Researcher: The target is a DUF2489 domain-containing protein from an Acidobacteriota bacterium, and the binder is a nanobody.

Target sequence: MNEEKRNSYLRKLVANARAIISYQVGLPVGCVKMNRLLYWLENEGEKLDFPVFGEYLETVREIPTGSERLECSRAALRRYDERLVPINIEYRERIIDACFEMVERFAAGEPD

Starting nanobody: EVQLVESGGGLVQAGGSLRLSCVASGIDIGRFSTAWYRQPPGNERDWVATIFNENPSYADSVKGRFTVSRDNAKNTLYLQMNSLEPEDTATYYCWDRLFEIWGQGTLVTVSS

Here is the predicted structure of the unmutated complex.
Amino acid sequence: MNEEKRNSYLRKLVANARAIISYQVGLPVGCVKMNRLLYWLENEGEKLDFPVFGEYLETVREIPTGSERLECSRAALRRYDERLVPINIEYRERIIDACFEMVERFAAGEPD
Amino acid sequence: EVQLVESGGGLVQAGGSLRLSCVASGIDIGRFSTAWYRQPPGNERDWVATIFNENPSYADSVKGRFTVSRDNAKNTLYLQMNSLEPEDTATYYCWDRLFEIWGQGTLVTVSS
């Protein structure tokens, strides 16, 4: 386990959680970043139990949510965005709750 | 250092079959959602197939003809394409949602 990498990933995880809570990042972008950080933390030996982020991405698995959108037509993007609205409404409270838990658990031990 | 490399494209007669491969490095391809997209000449990229948690999904235009699968030991995603039609002519790309990366593509040409 690389403690410097682990602590760096935890700081990024807390920052991303705060961005999601404050609506500075949308759920699709925020959840992709969160799942990436959880993946790297697990590779450093720390498996964290926050399944809502993976569950969200599985639910939108057929919907382009990130940079692949640049390759899609405008009409297709409009239809994809319509499909995201009810999904984001369904998931937002659960994702925000998980983000608050992350901040509570990991921000207190962070060096400034 | 995360890379996706596609192979297996080529020229094939209508009604024929091809198997595409996408080899990943720097990530565990079985960990998350990976997909095939295709870009017909002069057009946007279209989603073709996704596999997540051994659960495949397909675009309507390829259902019953294409099969996506994964070999985790080889860190490789496959697309088995049967009953090929001229409309399947495209460059085929591997996409990883977690890291938002594309492969460089492999050209499939289906002649009548």
């Amino acid at each position: 386990m690389n403690e410097e990498k682990r602590n760096s990933y935890l700081r990024k995880l807390v920052a991303n959680a705060r961005a999601i809570i404050s609506y500075q990042v949308g759920l699709p972008v925020g959840c992709v970043k969160m799942n990436r950080l959880l993946y790297w933390l697990e590779n450093e030996g720390e498996k964290l139990d926050f399944p809502v982020f993976g569950e969200y991405l599985e639910t939108v698995r057929e919907i382009p949510t990130g940079s692949e959108r640049l390759e899609c037509s405008r009409a297709a993007l409009r239809r994809y965005d319509e499909r995201l609205v009810p999904i984001n409404i369904e998931y937002r409270e659960r994702i925000i709750d998980a983000c608050f838990e992350m901040v509570e658990r990991f921000a207190a031990g962070e060096p400034d | 250092e995360v890379q996706l490399v596609e192979s297996g494209g080529g020229l094939v007669q209508a009604g024929g079959s091809l198997r595409l491969s996408c080899v990943a490095s720097g990530i565990d391809i079985g960990r998350f959602s990976t997909a095939w997209y295709r870009q017909p000449p002069g057009n946007e990229r279209d989603w073709v197939a996704t596999i997540f948690n051994e659960n495949p999904s397909y675009a309507d235009s390829v259902k019953g003809r294409f099969t996506v699968s994964r070999d985790n030991a080889k860190n490789t995603l496959y697309l088995q394409m049967n009953s090929l039609e001229p409309e399947d002519t495209a460059t085929y790309y591997c996409w990883d949602r977690l890291f938002e990366i594309w492969g460089q593509g492999t050209l499939v040409t289906v002649s009548s």

Where is the site?

Modeller: It is mostly helical, taking in the target's N35, R36, Y39 and W40, then L57 and E58, a loop from R61 to G66, and E68 and E71 beyond. Numbering is sequential along each chain, not by an antibody scheme. Every structure here is modelled, and every statement about binding is a prediction drawn from those models, not a measurement. Each mutant is compared with the reference, the best design so far.

Researcher: What does F52W/R97M/F99Y do to the starting nanobody?

Modeller: Predicted binding is much weaker, and no reliable pose emerges. In the reference, CDR3's R97 hydrogen-bonds to the target backbone at L57, V60 and I63 and pairs with target E68, which methionine's side chain cannot do. That is a plausible cost, but F52 and F99 also had packing to lose.

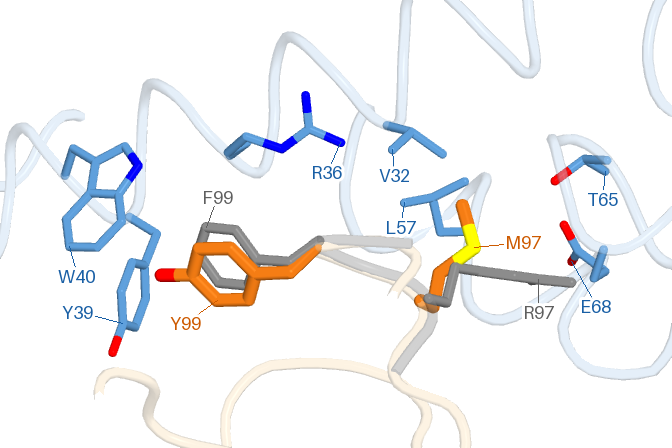
R97M and F99Y laid onto the earlier pose near target R36, Y39, W40 and E68, with old side chains gray, new ones orange and target residues blue. Throughout, dashed lines are the polar contacts of just the one model drawn; some don't hold up in repeat predictions, and the text doesn't count them.

Researcher: And S57D/L98Y, in CDR2 and CDR3?

Modeller: This mutant is predicted to bind more weakly, with its placement uncertain. S57 hydrogen-bonded to target R61 and E62, and L98 lay against target N35, R36 and Y39. Aspartate might repel E62, or tyrosine might be too bulky.

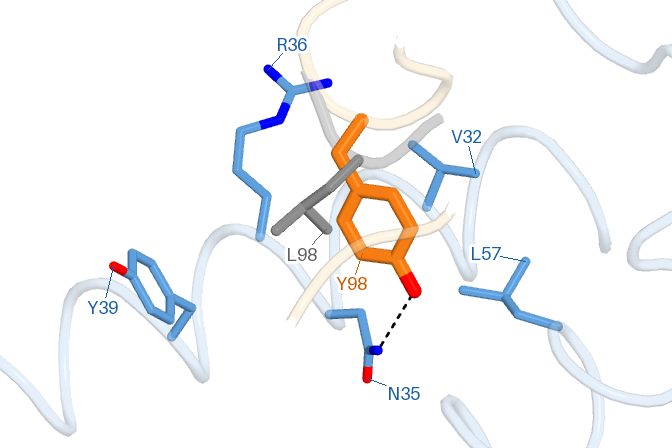
L98Y beside target N35, R36 and Y39.

Researcher: How about F52N/E100N?

Modeller: It underperforms badly in silico, again without a dependable pose. Asparagine removes the ring that F52 rested on target E58 and R61, and shortens the side chain with which E100 reached the backbone of target S67. Either could matter.

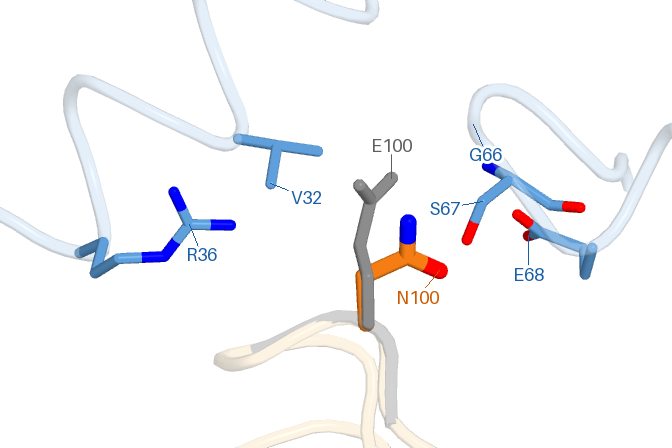
E100N laid onto the earlier pose, near target R36, S67 and E68.

Researcher: What happens with T50S/W95L?

Modeller: It is predicted to bind more tightly and becomes the reference. In CDR2, T50 only grazed target R61, whereas serine hydrogen-bonds to target E58. In CDR3, leucine gives up W95's packing on target E68. Meanwhile CDR1's R31 gains hydrogen bonds to target Y39 and N43. These new bonds may outweigh the losses, though neither change can be credited alone.

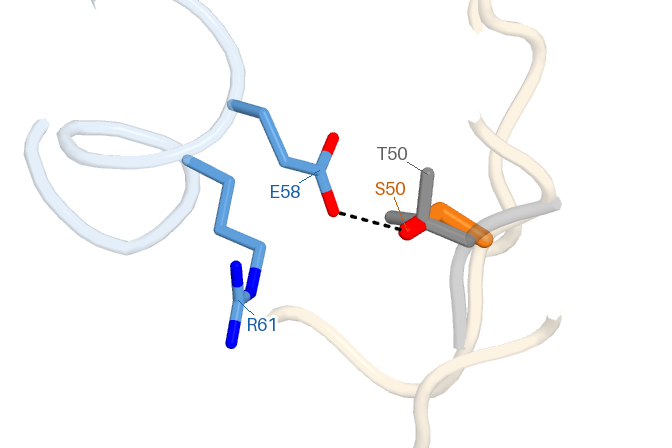
T50S near target E58 and R61, with the old binder laid onto the new pose.

Researcher: On that background, what about P56T/R97K?

Modeller: The pair is expected to reduce affinity. Lysine trades R97's contacts with target L57 for backbone hydrogen bonds at target V60, R61 and I63 and a salt bridge to E68, while T56 brushes target R61. But the pose shifts, and binder D28 and R31 lose their bonds to target Y39, perhaps cancelling the gain.

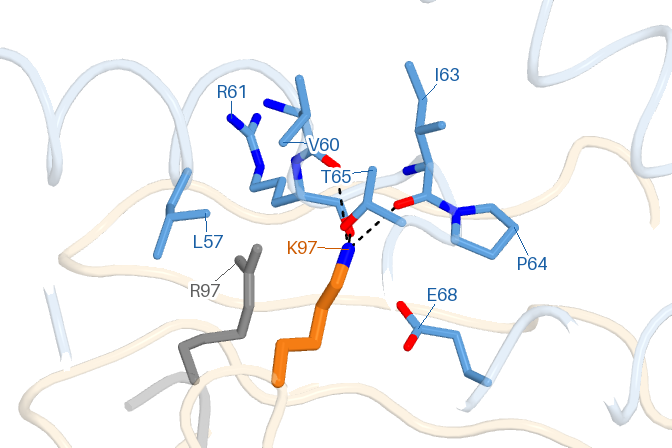
R97K among target V60, R61, I63 and E68.

Researcher: What does R31F/L98F give?

Modeller: A mutant predicted to bind far more weakly, with no trustworthy pose. Phenylalanine cannot reproduce R31's salt bridge to target E42 or its hydrogen bonds to Y39 and N43. The ring replacing L98 may also fit poorly against that helix.

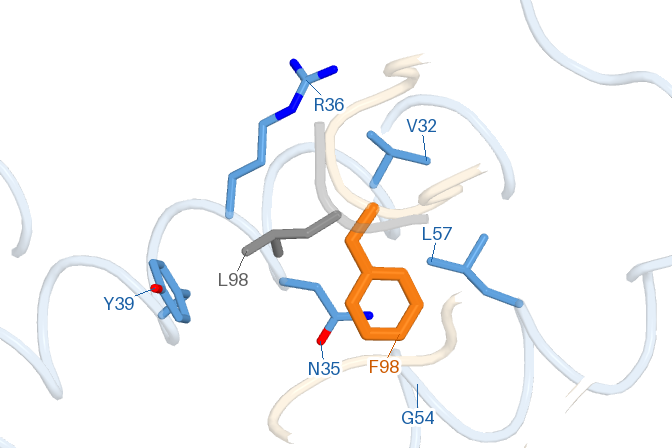
L98F near target N35, R36 and Y39.

Researcher: And R31L/S57N?

Modeller: This is predicted to diminish binding sharply. Leucine still touches target Y39 but loses all of R31's polar contacts, and binder R45 loses its salt bridge to target E71. N57 adds a hydrogen bond to target E58, which the serine only skimmed, apparently too little to compensate.

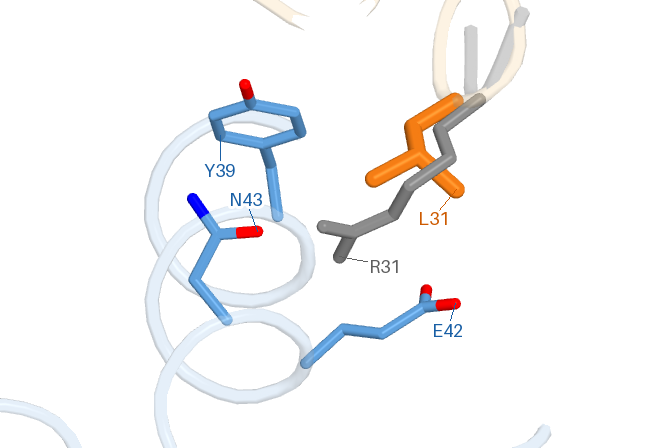
R31L facing target Y39, E42 and N43.

Researcher: How does F32G/P56T/R97K fare?

Modeller: It outperforms the reference in silico and replaces it. Glycine abandons F32's packing on target N35, G54 and L57. The pose shifts, binder S33 settles against target L57, and binder R45 regains a backbone bond to target E71. K97 bonds to the backbone of target V60 and I63, and T56 lightly touches R61. Since P56T/R97K alone was unfavorable, F32G makes the difference here, possibly because removing the ring lets the nanobody seat differently.

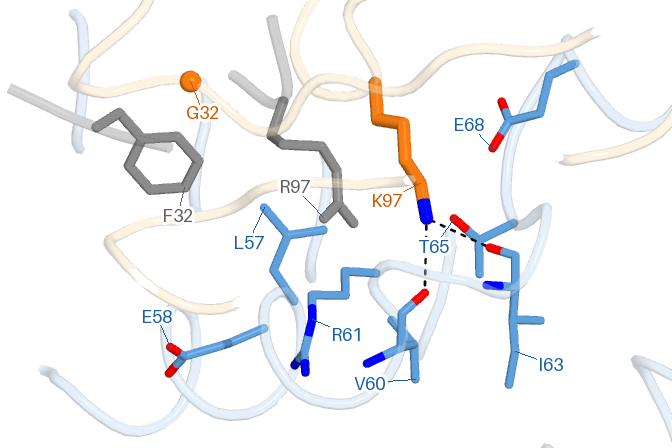
R97K and F32G, with target L57, V60, I63 and E68.

Researcher: From there, what of S33A/F52L/N55T?

Modeller: Predicted binding is far weaker. A33 scarcely reaches target L57, L52 keeps L57 and E58 but loses target G54, and T55 drops the hydrogen bond N55 made to target E58. Several small losses along one helix may add up, despite a new salt bridge from K97 to target E68.

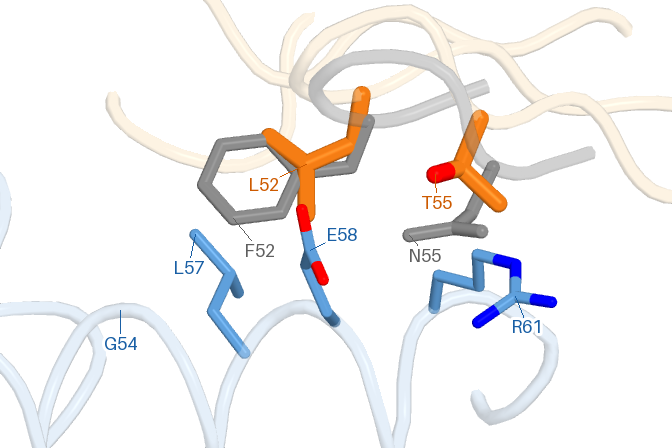
F52L and N55T against target G54, L57, E58 and R61.

Researcher: And S50D/N55H, both in CDR2?

Modeller: They are expected to reduce affinity greatly. D50 forms a salt bridge with target R61 but forfeits serine's hydrogen bond to that residue's backbone, and H55 loses the bond to target E58. The charge pair seems a poor exchange for these more precisely aimed contacts.

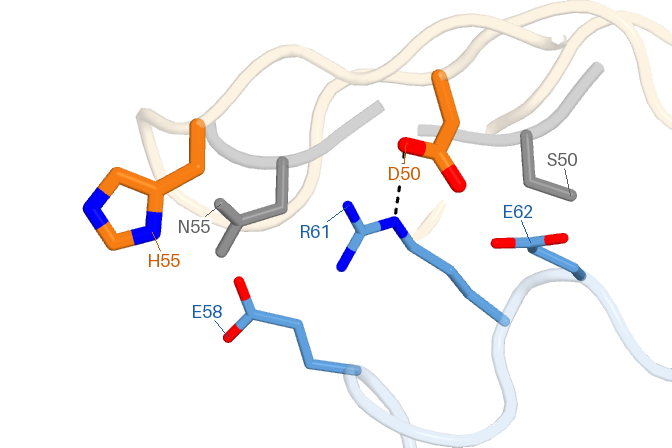
S50D and N55H near target E58, R61 and E62.

Researcher: What about N55D/S57Y/L98Y?

Modeller: That mutant underperforms in silico. D55 no longer holds target E58, as might be expected of two acids. Y57 loses serine's contacts with target R61 and E62. Y98 keeps the backbone bond to target R36 but packs on N35 and L57, leaving Y39.

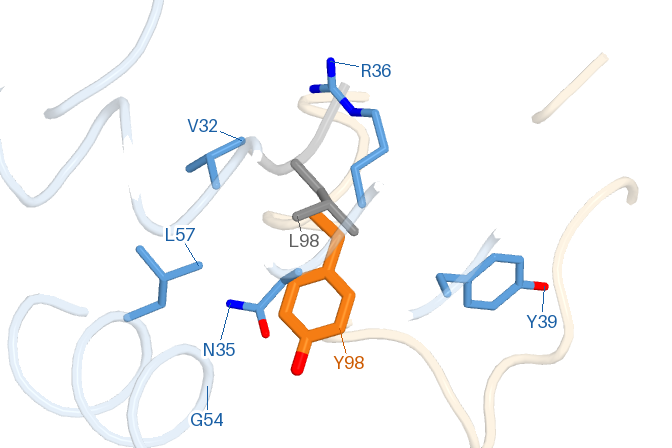
L98Y among target N35, R36, Y39 and L57.

Researcher: What comes of E54K/L95W?

Modeller: It is predicted to boost binding, so both changes are carried forward. Binder position 54 makes no lasting contact either way, and tryptophan packs on target E68, as leucine did in this pose. Nearby, K97 gains contacts with target L57, V60 and T65, and E100 no longer crowds the like-charged target E68. The larger ring may reposition CDR3, or the added positive charge may suit this acid-rich surface; the two effects cannot be separated.

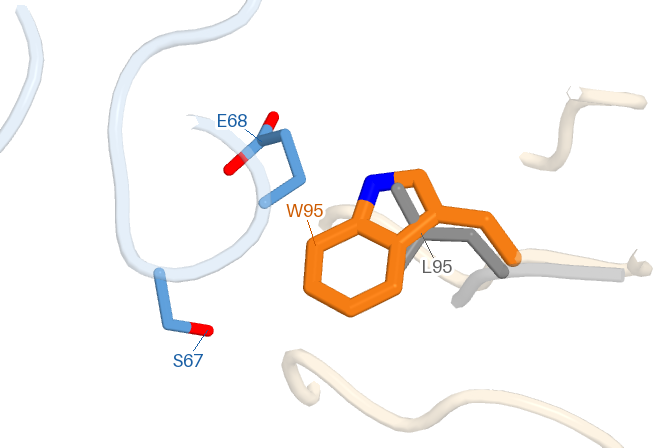
L95W next to target S67 and E68.

Researcher: Against this reference, how does R31N/S57N do?

Modeller: It is predicted to bind much more weakly. N31 is uncharged and short, losing target E42 and N43 and hardly meeting Y39. N57 loses the hydrogen bond to target R61, and binder S50 lets go of R61 too. Two separate patches appear to loosen together.

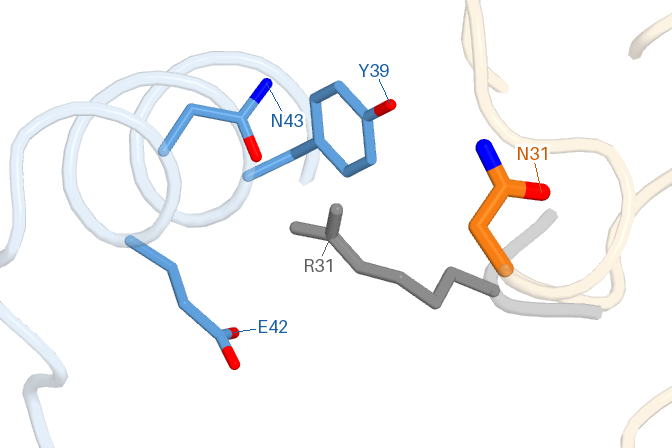
R31N opposite target Y39, E42 and N43.

Researcher: And N55R/S57K, which adds two positive charges?

Modeller: Predicted binding is considerably weaker. R55 pairs with target E58 and K57 with target E62, but they also approach the target's R61 and R83, respectively. The original hydrogen bonds go, as does S50's hold on target R61. On this patch of mixed charge, repulsion may offset the salt bridges.

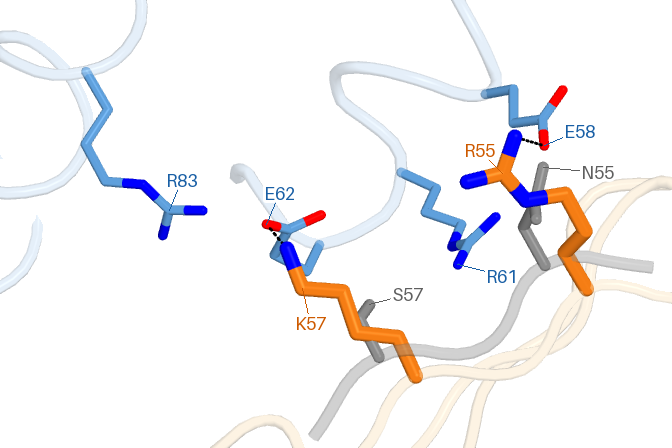
S57K and N55R amid target E58, R61, E62 and R83.

Researcher: What is the result for S57G/L98F?

Modeller: A large drop in predicted affinity. Glycine has no hydroxyl for target R61 and loses the packing on E62. F98, like the tyrosine earlier, lies against target N35 and L57 and leaves Y39, suggesting that a ring cannot occupy leucine's spot.

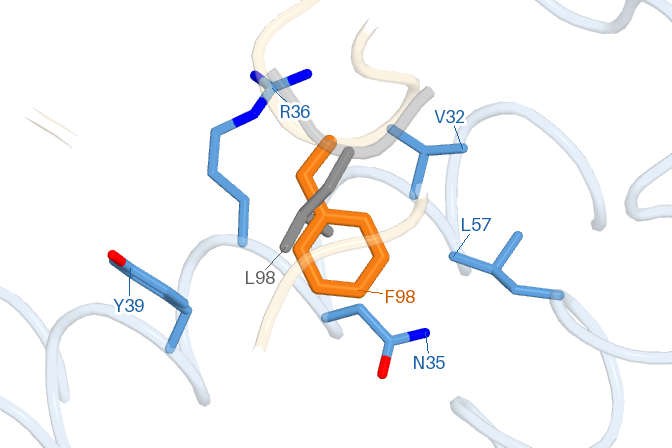
L98F with target N35, R36, Y39 and L57.

Researcher: How about D28L/F99Y/E100S?

Modeller: It underperforms severely in silico and adopts a different pose. In the reference, D28's backbone bonds to target Y39, F99 nestles against target R36, Y39 and W40, and E100 engages target R36 and S67. All of that disappears, with Y99 bonding to target S22 and S100 just reaching target R18. Which change dislodges the nanobody is unclear.

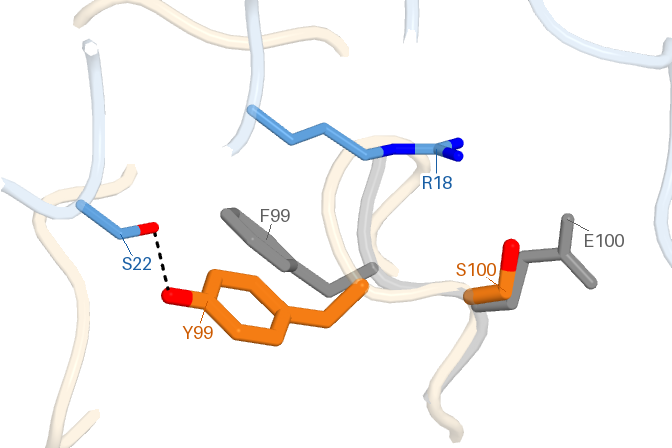
F99Y and E100S near target R18 and S22, with the old binder laid onto the new pose.

Researcher: And S33I/N53E, in CDR1 and CDR2?

Modeller: This is expected to reduce affinity substantially. Isoleucine keeps serine's contact with target L57 and adds R61, but binder F52 loses L57. E53 drops a faint contact with target E58. Crowding or charge repulsion is possible, though the contacts hardly explain so large an effect.

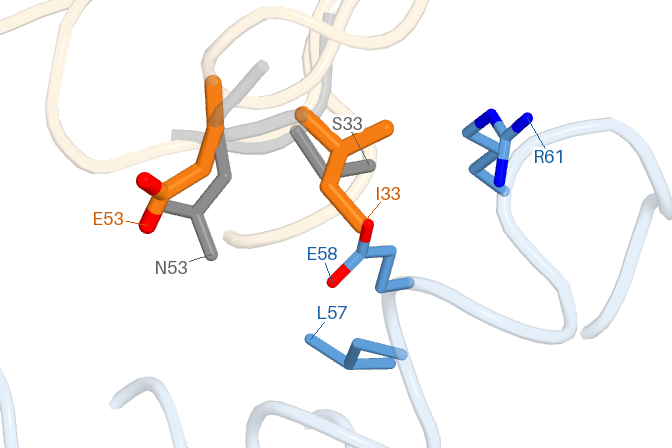
S33I and N53E near target L57, E58 and R61.

Researcher: What if T56P/K97R restores those two starting residues?

Modeller: The mutant is predicted to bind far more weakly. Proline, which has no backbone NH, loses T56's backbone bond to target R61. Arginine bonds extensively to the target backbone but gives up lysine's links to target T65 and E68, and binder S33, R45 and S50 each lose a contact. Threonine and lysine, as a pair, seem better matched to this pose.

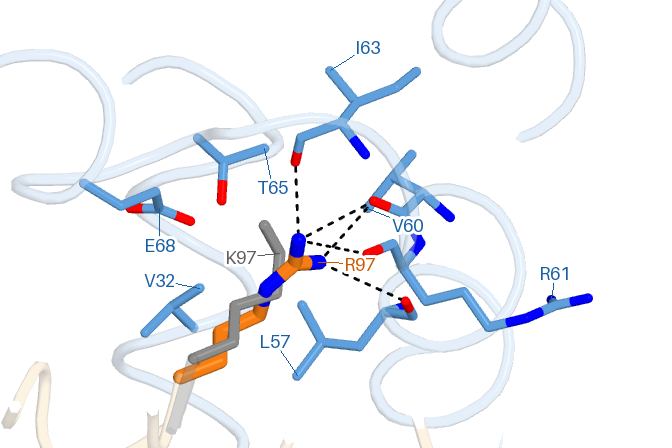
K97R among target L57, V60, R61, I63, T65 and E68.

Researcher: What does S50K/F52Y do?

Modeller: It is predicted to diminish binding heavily, and the model finds no convincing pose. Both original residues lay against target R61. Lysine would bring bulk and like charge there, and tyrosine adds a hydroxyl to a ring already packed against target L57 and E58, so either may interfere.

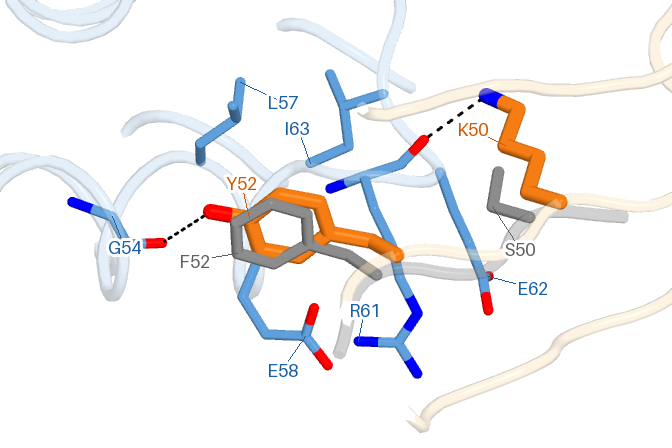
F52Y and S50K near target L57, E58, R61 and E62.

Researcher: Which design is best overall?

Modeller: The reference reached with E54K/L95W. Relative to the start it carries F32G/T50S/E54K/P56T/R97K, with tryptophan back at 95. It is predicted to bind far more tightly, with a confidently modelled interface.

Its sequence: EVQLVESGGGLVQAGGSLRLSCVASGIDIGRGSTAWYRQPPGNERDWVASIFNKNTSYADSVKGRFTVSRDNAKNTLYLQMNSLEPEDTATYYCWDKLFEIWGQGTLVTVSS

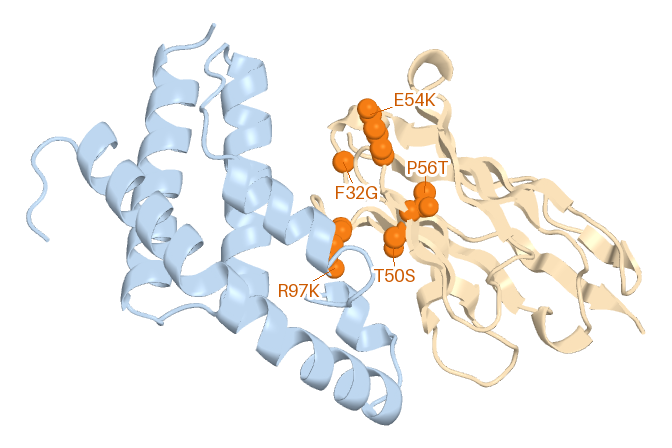
The whole final complex, with the target pale blue, the binder pale orange and side chains that differ from the start as orange spheres.

Researcher: So what does this target want from a binder?

Modeller: Around the target's Y39, the predictions favor a long, positive R31 reaching target E42 and N43, with leucine at binder position 98 and phenylalanine at 99 against the helix. E100 adds an acid for target R36.

Around the target's E58, R61 and E62, they favor small, neutral hydrogen-bonding residues at binder positions 50, 55, 56 and 57, beside the ring of F52. K97 reaches target I63, T65 and E68, and is favored together with T56 once position 32 is glycine. W95 and the framework's E44, R45, W47 and W102 complete the interface, with R45 gripping target E71.

The predictions argue against removing R31's charge, putting an aromatic ring at 98, or adding bulk or charge at 50, 55 and 57, even where a salt bridge forms. Because the changes came in groups, these preferences are firmer for combinations than for any single residue.